Side-chain swaps in a minibinder against a DUF3558 domain-containing protein

The target was a DUF3558 domain-containing protein from Streptosporangiaceae.

Target sequence: MRSLRPPVALAVVLLSTACTAGDLPPSTSTPVSTRVIADSAPYLCKFVPEQAFRLVTGISGPLKELADGTDQDGACRTPDAYPNPLGLGWATTGDFGSILEDKRKAYTEHGAVTLPSDLGEGLAVHVPNGPLTGQPYEVVAKFRCGGKERLLTMFFAQFAKGRDAIRDMIELMRIAQKRYGRLYACTPGK

Starting minibinder sequence: RRLSKREIFRRLRRYKDEFLEEPEFFDDIFENADSMSEEEFEKALKKLILFFRLRFGDGPFKER

Predicted structure:
């Protein structure tokens, strides 16, 4: 035992030390506050990965969908909980510039964050008094897809403690626009 | 049976009560509709319709 060759003993010890250098923890050991949003099926309301939604909101109960309208102009919500955990709308017709300007004016005092320009034109906001009954979180974007303007908006009742709701909403919008492009055969941004 | 523009507006006004904490940018429309020209009213109504459709789909515009 005391005559152990340095390469073998060092390798075992170094591998143990190297395991601590693997500061990339498994996803199951990662706190909810730092877990990465994943884009994977199944989707809520066509556009929102259910697993990501449950991660960022902390909602574990049943989520039914109630959708209305058309593929071009419609809404979807999850009505099972009160307030509704998710509301989502999509449009291809309307004065999107006017709606965005109104929201920008209304939400500047609530610290609305302008979306990254690759997501088009829009904002993400938390309105503590709640602009809607029980859905104080909103992200909205006007973006081009197939050479035409589109509008997506999402409303959330809650975010899990420790999550950055604004950053999560921006990432959910990024996923939703990619999903939109796949569903309707267009390239977001073009 | 289709709703008139004024019937749609009255329905949206009633739906406003479910959003008592809405940002004030719609209050001007609901408070001043009777003093608007027809062109102003139609423009404002199109904005309201888009807003409510994005939130509720066609529900506010149906007879029930």
């Amino acid at each position: 035992m005391r005559s152990l060759r340095p390469p073998v003993a060092l390798a075992v010890v170094l591998l143990s030390t190297a395991c601590t250098a693997g500061d990339l923890p498994p996803s199951t050991s990662t706190p909810v506050s730092t877990r990465v949003i994943a884009d994977s099926a199944p989707y809520l309301c066509k556009f929102v990965p259910e697993q990501a939604f449950r991660l960022v909101t902390g909602i574990s109960g049943p989520l039914k969908e109630l959708a209305d309208g058309t593929d071009q102009d419609g809404a979807c919500r999850t009505p099972d909980a009160y307030p509704n955990p998710l509301g989502l709308g999509w449009a291809t017709t309307g004065d999107f510039g006017s709606i965005l300007e109104d929201k920008r004016k209304a939400y500047t005092e609530h610290g609305a964050v302008t979306l990254p320009s690759d997501l088009g034109e829009g904002l993400a906001v938390h309105v503590p008094n709640g602009p809607l009954t029980g859905q104080p979180y909103e992200v909205v974007a006007k973006f081009r897809c197939g050479g035409k303007e589109r509008l997506l908006t999402m409303f959330f009742a809650q975010f899990a403690k420790g999550r950055d709701a604004i950053r999560d909403m921006i990432e959910l919008m990024r996923i939703a626009q990619k999903r939109y492009g796949r569903l309707y055969a267009c390239t977001p941004g073009k | 049976r289709r709703l008139s523009k004024r019937e749609i507006f009255r329905r949206l006004r009633r739906y406003k009560d479910e959003f008592l904490e809405e940002p004030e940018f719609f209050d001007d429309i609901f408070e001043n509709a009777d003093s608007m020209s027809e062109e102003e009213f139609e423009k404002a109504l199109k904005k309201l319709i888009l807003f409510f459709r994005l939130r509720f789909g066609d529900g506010p515009f149906k007879e029930r």

All structures and outcomes described here were computed, and none was measured by experiment.

1. The first trial swapped E to Q at position 21 and F to L at position 56 of the binder; predicted affinity about matched that of the parent, the best design so far. Loop residue E21 had only grazed target P131, whereas Q21 lay against target L132. In helix 3, L56 kept the faint contacts of F56 with target D68 and A75 and also brushed R77. The aromatic ring at position 56 therefore seemed dispensable. The starting design remained the parent.

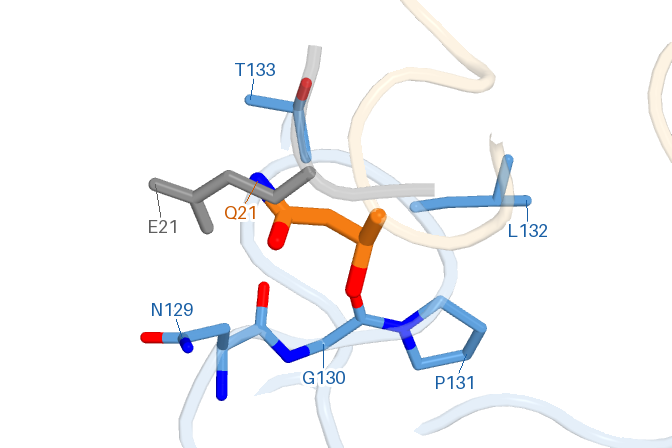
E to Q at binder position 21 near target P131, L132 and T133, with the old side chain in gray, the new one in orange and target residues in blue. Throughout, dashed lines are the polar contacts of just the one model drawn; a bond that most other predictions lack is treated as absent in the text.

2. With L to K at position 54, D to N at position 58 and K to N at position 62, predicted recognition of the target was poorer than in the parent. Binder L54, in helix 3, had rested on target strand residues G89, W90, L151 and T153. Binder D58 and K62 had held target D68 through a backbone hydrogen bond and a salt bridge, respectively. The variant could not be placed reliably. Burying a charge at position 54 and giving up the salt bridge were both plausible costs.

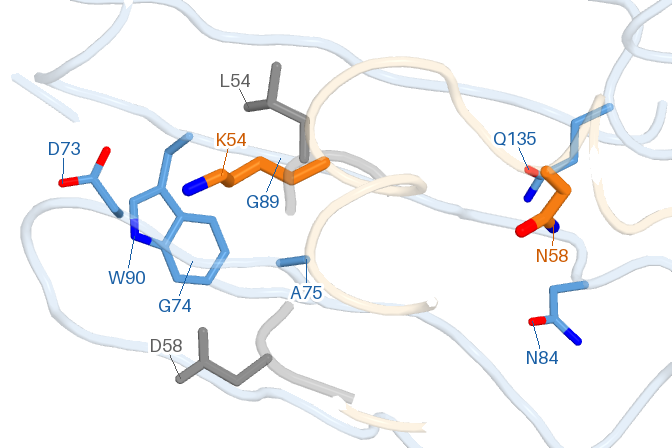
L to K at position 54 and D to N at position 58, with target D73, A75, G89 and W90.

3. Swapping E to R at position 18 and R to M at position 53 likely made a poorer binder than the parent. Binder E18, in helix 1, had made no lasting contact, while R53 had lain against target D73. No dependable model of the new complex emerged. Removing a positive charge beside an aspartate may have hurt, although the two swaps were not tested apart.

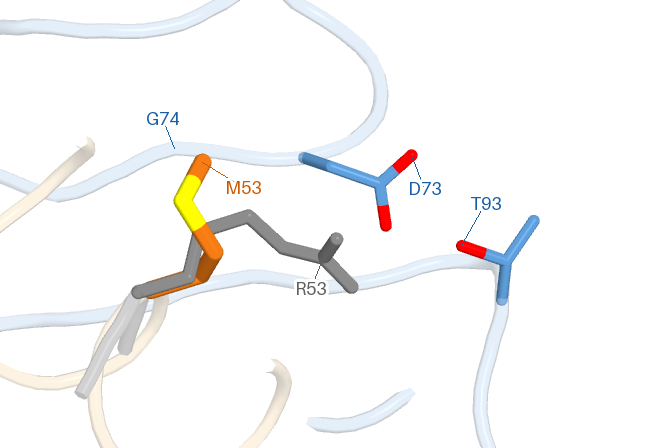
R to M at position 53, overlaid on the parent's pose, with target D73, G74 and T93.

4. Swapping P to L at position 23 and F to P at position 25 weakened predicted binding. The binder's loop residue P23 had met target P131, and F25, in helix 2, had covered D102 and A106 on a target helix. The variant's placement was uncertain. Proline offers much less surface than phenylalanine and constrains the backbone, either of which could have spoiled the fit at position 25.

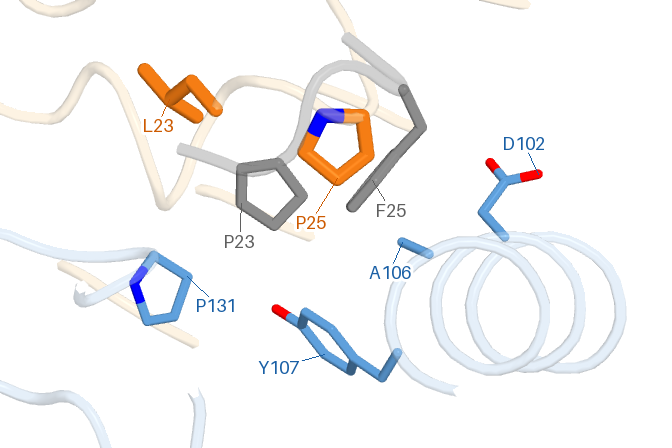
F to P at position 25 and P to L at position 23, overlaid on the parent's pose, with target D102, A106, Y107 and P131.

5. This variant carried L to Q at position 54 and K to R at position 62; computed affinity was close to the parent's. Binder Q54 stayed against target G89 and L151, lost W90, and formed hydrogen bonds to the G89 backbone and to T153. Binder R62 preserved the salt bridge with target D68, and binder L50 newly reached target L151. The neutral amide apparently repaid in hydrogen bonding what it lost in nonpolar packing. Neither swap was kept.

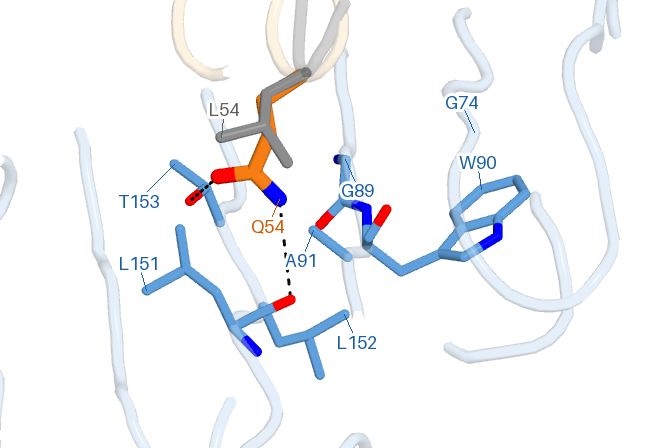
L to Q at position 54, with target G89, W90, L151 and T153.

6. In the variant with P to M at position 23 and R to F at position 55, modelled recognition fell below the parent's. Binder P23 had contacted target P131, and R55, in helix 3, had leaned on target F155. Arginine can pair favorably with an aromatic ring, and phenylalanine may have been a poor substitute, but without a trustworthy structure the loss could not be assigned to either swap.

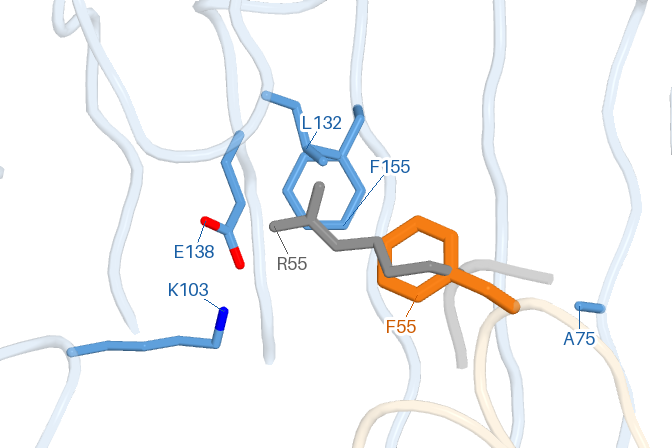
R to F at position 55, with target K103, L132, E138 and F155.

7. With E to D at position 21 and L to K at position 50, the design was likely a weaker binder than the parent. Binder E21 had been marginal, but L50, in helix 3, had nestled against target G94, F96 and I99. The new contacts could not be established. A charged lysine probably suited this nonpolar patch poorly, since it would have to shed water to enter it.

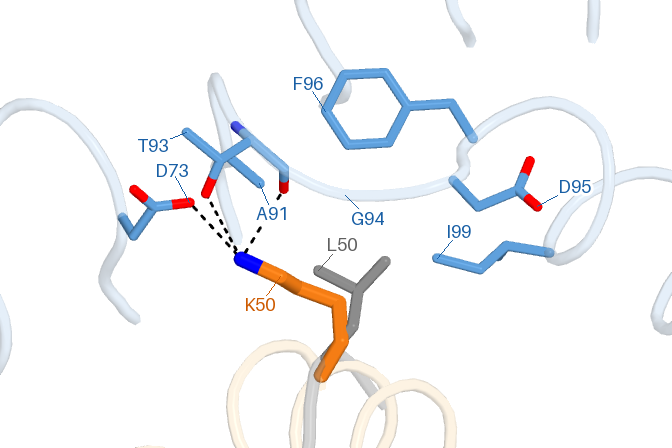
L to K at position 50, with target G94, F96 and I99.

8. Swapping F to M at position 25 and L to N at position 50 greatly weakened predicted binding. No reliable arrangement of the complex was found. The binder had lost both the ring that covered target D102 and A106 and the leucine that met target G94, F96 and I99. Flexible methionine and short, polar asparagine may thus have loosened separate anchors at once.

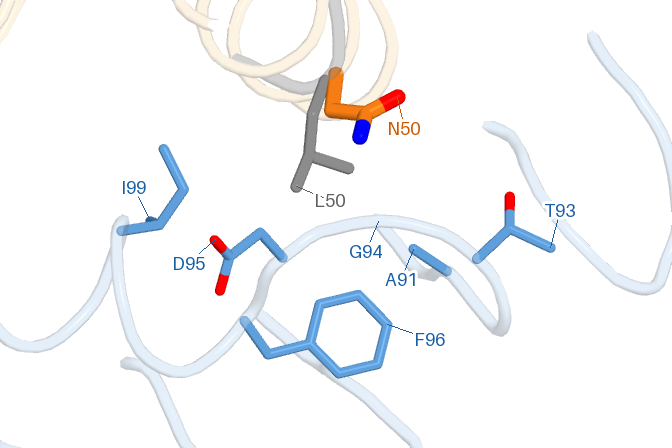
L to N at position 50, overlaid on the parent's pose, with target G94, F96 and I99.

9. The binder received E to P at position 21 and L to F at position 54; predicted affinity decreased relative to the parent. How the variant sat on the target was unclear. Phenylalanine may have been too bulky for the space that leucine filled among target G89, W90, L151 and T153, or proline may have distorted the binder loop near target P131. The starting design was still the parent.

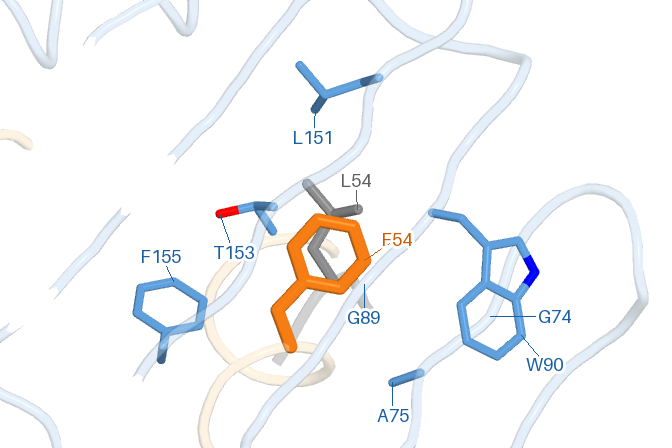
L to F at position 54, with target G89, W90, L151 and T153.

10. With D to E at position 17 and F to Y at position 26, predicted recognition improved over the parent. Binder position 17 made no stable contact in either form. In helix 2, F26 had made none either, but Y26 settled against target I99 and D102 and hydrogen-bonded to D102. Tyrosine combines a ring suited to isoleucine with a hydroxyl suited to aspartate, making it the likelier source of the gain, though it was not tested alone. Both swaps were carried forward.

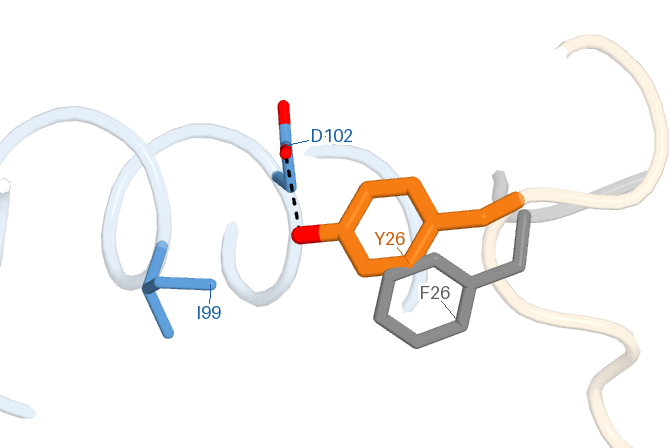
F to Y at position 26, with target I99 and D102.

11. Swapping P to L at position 23 and G to E at position 59 likely gave a better binder than the new parent. In that parent, binder P23 had lain against target V127, whereas L23 only skimmed target P131. Binder G59 had formed a backbone hydrogen bond to target D68, whereas E59 lightly touched target R77. Binder F25 also lost its contact with target D102. These contacts did not explain the improvement. The variant became the parent.

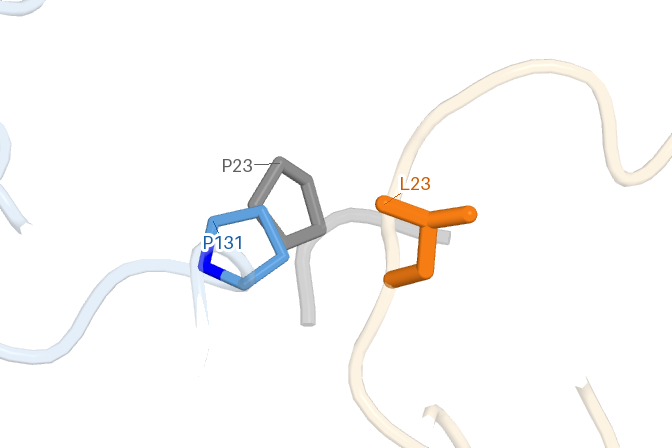
P to L at position 23, with the old binder overlaid on the new pose beside target P131.

12. Swapping E to V at position 21 and E to S at position 24 had little effect on predicted binding. Neither residue at binder position 21 engaged the target consistently, and S24, like E24, merely brushed target P131. Binder F25 regained target D102. Both glutamates appeared to contribute little in this parent, which was retained.

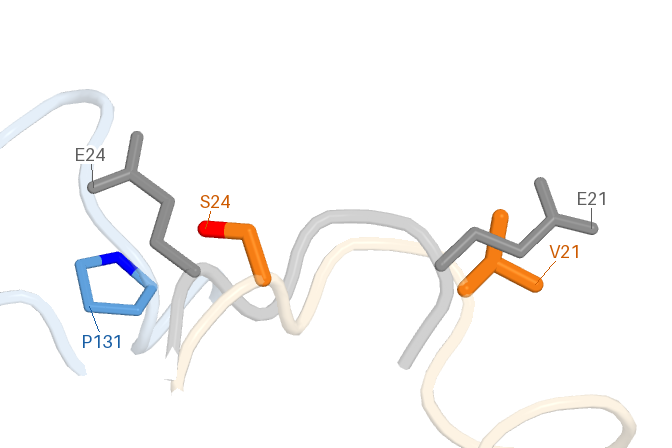
E to S at position 24 and E to V at position 21, with target P131.

13. This trial combined E to V at position 21 with F to P at position 25; computed affinity dropped far below the parent's. Binder F25 had spanned target K103, A106 and Y107, while P25 met D102 and A106. The binder shifted, bringing its V21 and F19 against target L132. Since valine had been tolerated in trial 12, the loss of the ring along the target helix was the more probable cause.

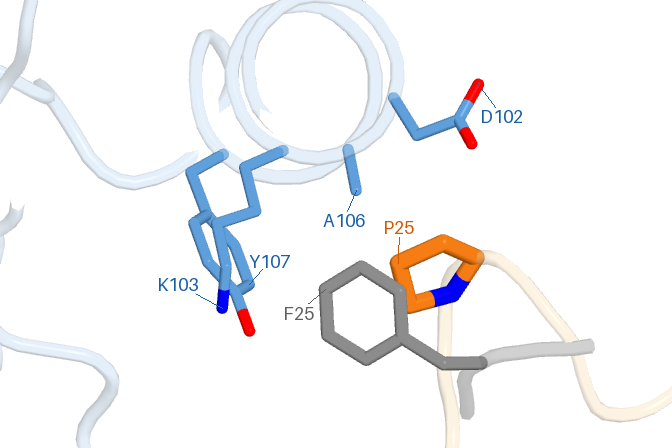
F to P at position 25, with target D102, K103, A106 and Y107.

14. With L to F at position 12, F to P at position 25 and A to E at position 44, predicted recognition was far poorer than in the parent. The complex could not be modelled with confidence. Binder L12 and A44, in helices 1 and 3, had lacked stable target contacts, so suspicion again fell on removing F25 from target K103, A106 and Y107. The other swaps might also have disturbed the binder's own fold.

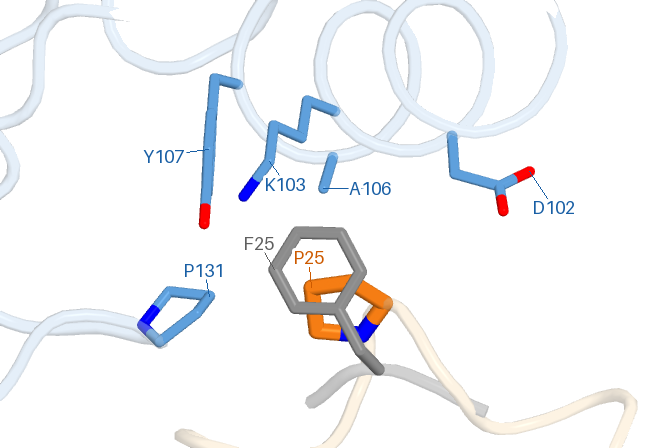
F to P at position 25, with target K103, A106, Y107 and P131.

15. Swapping S to T at position 4, E to V at position 21 and F to P at position 25 likely produced a much poorer binder than the parent. Binder position 4 stayed out of the interface and V21 reached target L132, but P25 kept only target A106. At target D68, binder E59 gained a backbone hydrogen bond and K62 a salt bridge, while D58 lost its packing. The additions seemingly could not make up for the missing ring.

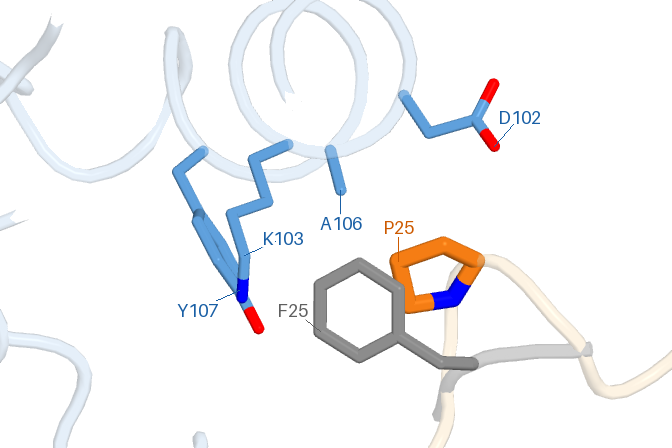
F to P at position 25, beside target D102, K103, A106 and Y107.

16. Swapping E to S at position 24 and F to P at position 25 weakened modelled binding. Binder S24 made a backbone hydrogen bond to target Y107 and pressed against P131, while P25 exchanged target K103, A106 and Y107 for D102. Elsewhere, binder F56 gained target L132 and binder L50 lost target G94. The serine contacts may have softened the loss, which was smaller than in trials 13 to 15.

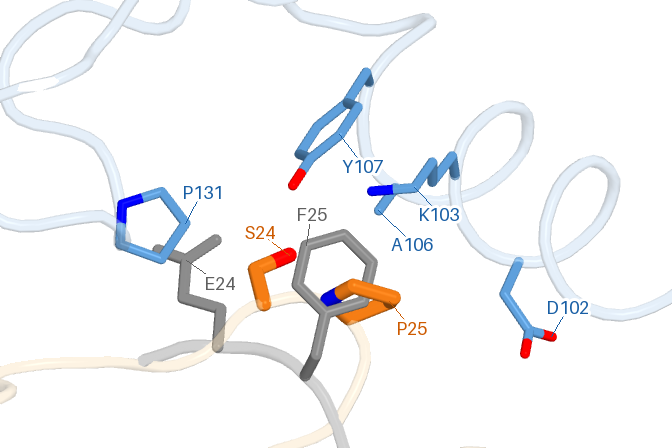
F to P at position 25 and E to S at position 24, with target D102, A106, Y107 and P131.

17. The binder carried F to P at position 25 and F to I at position 51; predicted affinity was lower than the parent's. Binder P25 met target D102 and A106 but missed K103 and Y107. In helix 3, I51 sat against target I99, where F51 had only grazed I99 and K103, and binder E22 reached target P131. Any benefit from these contacts was apparently outweighed by the proline. The design from trial 11 remained the parent.

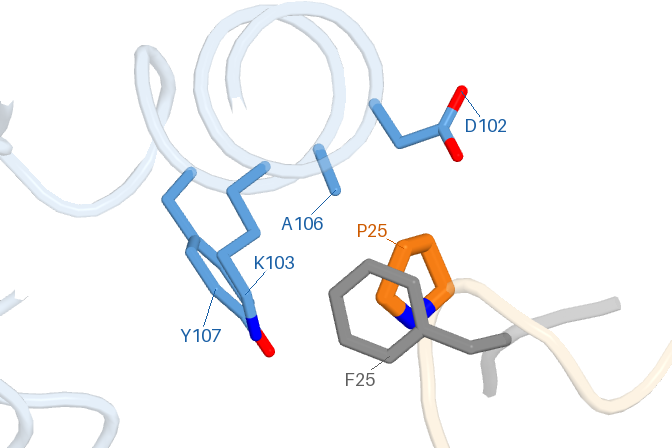
F to P at position 25, shown with target D102, K103, A106 and Y107.

18. With R to E at position 14, E to V at position 21 and F to I at position 51, predicted recognition improved over the parent. Binder positions 14 and 21 had no persistent contact before or after. Binder I51 again turned a glancing contact into packing against target I99, suggesting that a compact, branched side chain fitted better than a ring. Binder E22 newly lay against target L132 and hydrogen-bonded to the backbone and side chain of T133, while binder D58 lost its packing on target D68. No swap could be credited alone, and all three were kept.

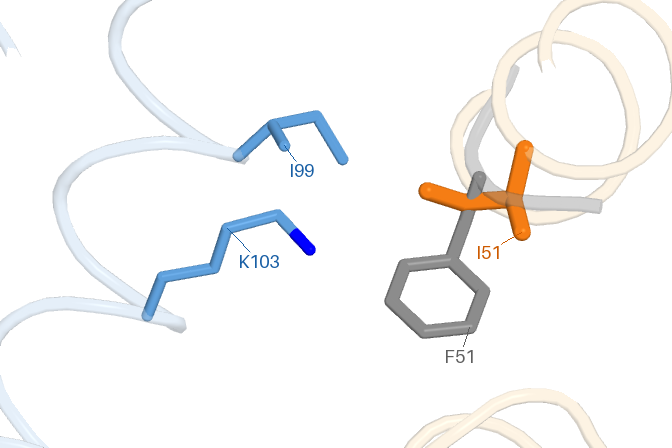
F to I at position 51, with target I99 and K103.

The design from trial 18 was the best overall, combining the swaps of trials 10, 11 and 18. It was predicted to bind far better than the starting design, and its interface was modelled with confidence.

Final sequence: RRLSKREIFRRLREYKEEFLVELEFYDDIFENADSMSEEEFEKALKKLILIFRLRFGDEPFKER

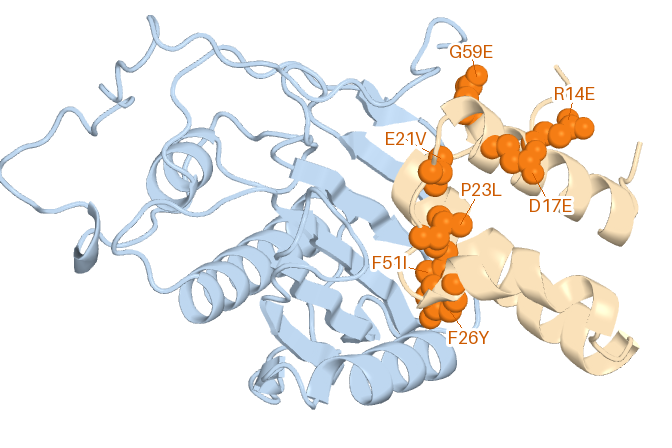
The whole final complex, with the target in pale blue, the binder in pale orange and the side chains that differ from the start as orange spheres.

The predictions favored a binder that laid nonpolar side chains from helix 3 onto the target: L50 against target G94, F96 and I99, I51 against target I99, and L54 against target G89, W90, L151 and T153. Glutamine was tolerated at position 54. On the same helix, binder R55 rested on target F155, and binder K47 formed a salt bridge with target D102 and a hydrogen bond to S98. In helix 2, the favored side chains were aromatic, with F25 covering target D102, K103, A106 and Y107, and Y26 lying on target I99 and hydrogen-bonding to D102.

Polar loop residues completed the modelled interface. Binder E22 hydrogen-bonded to target T133, and binder E24 paired with target K103 and Y107, although serine had been tolerated at position 24 in an earlier parent. Binder D58 and E59 held target D68 through backbone hydrogen bonds despite sharing its charge, so these contacts implied no need for acidic side chains.

The predictions most consistently disfavored proline at binder position 25, and every variant lacking F25 fared worse than its parent. Variants with lysine or asparagine at position 50, lysine or phenylalanine at position 54, or a replacement for R53 or R55 also lost ground. Because each of these swaps came with others, the case for avoiding any one of them remained an inference.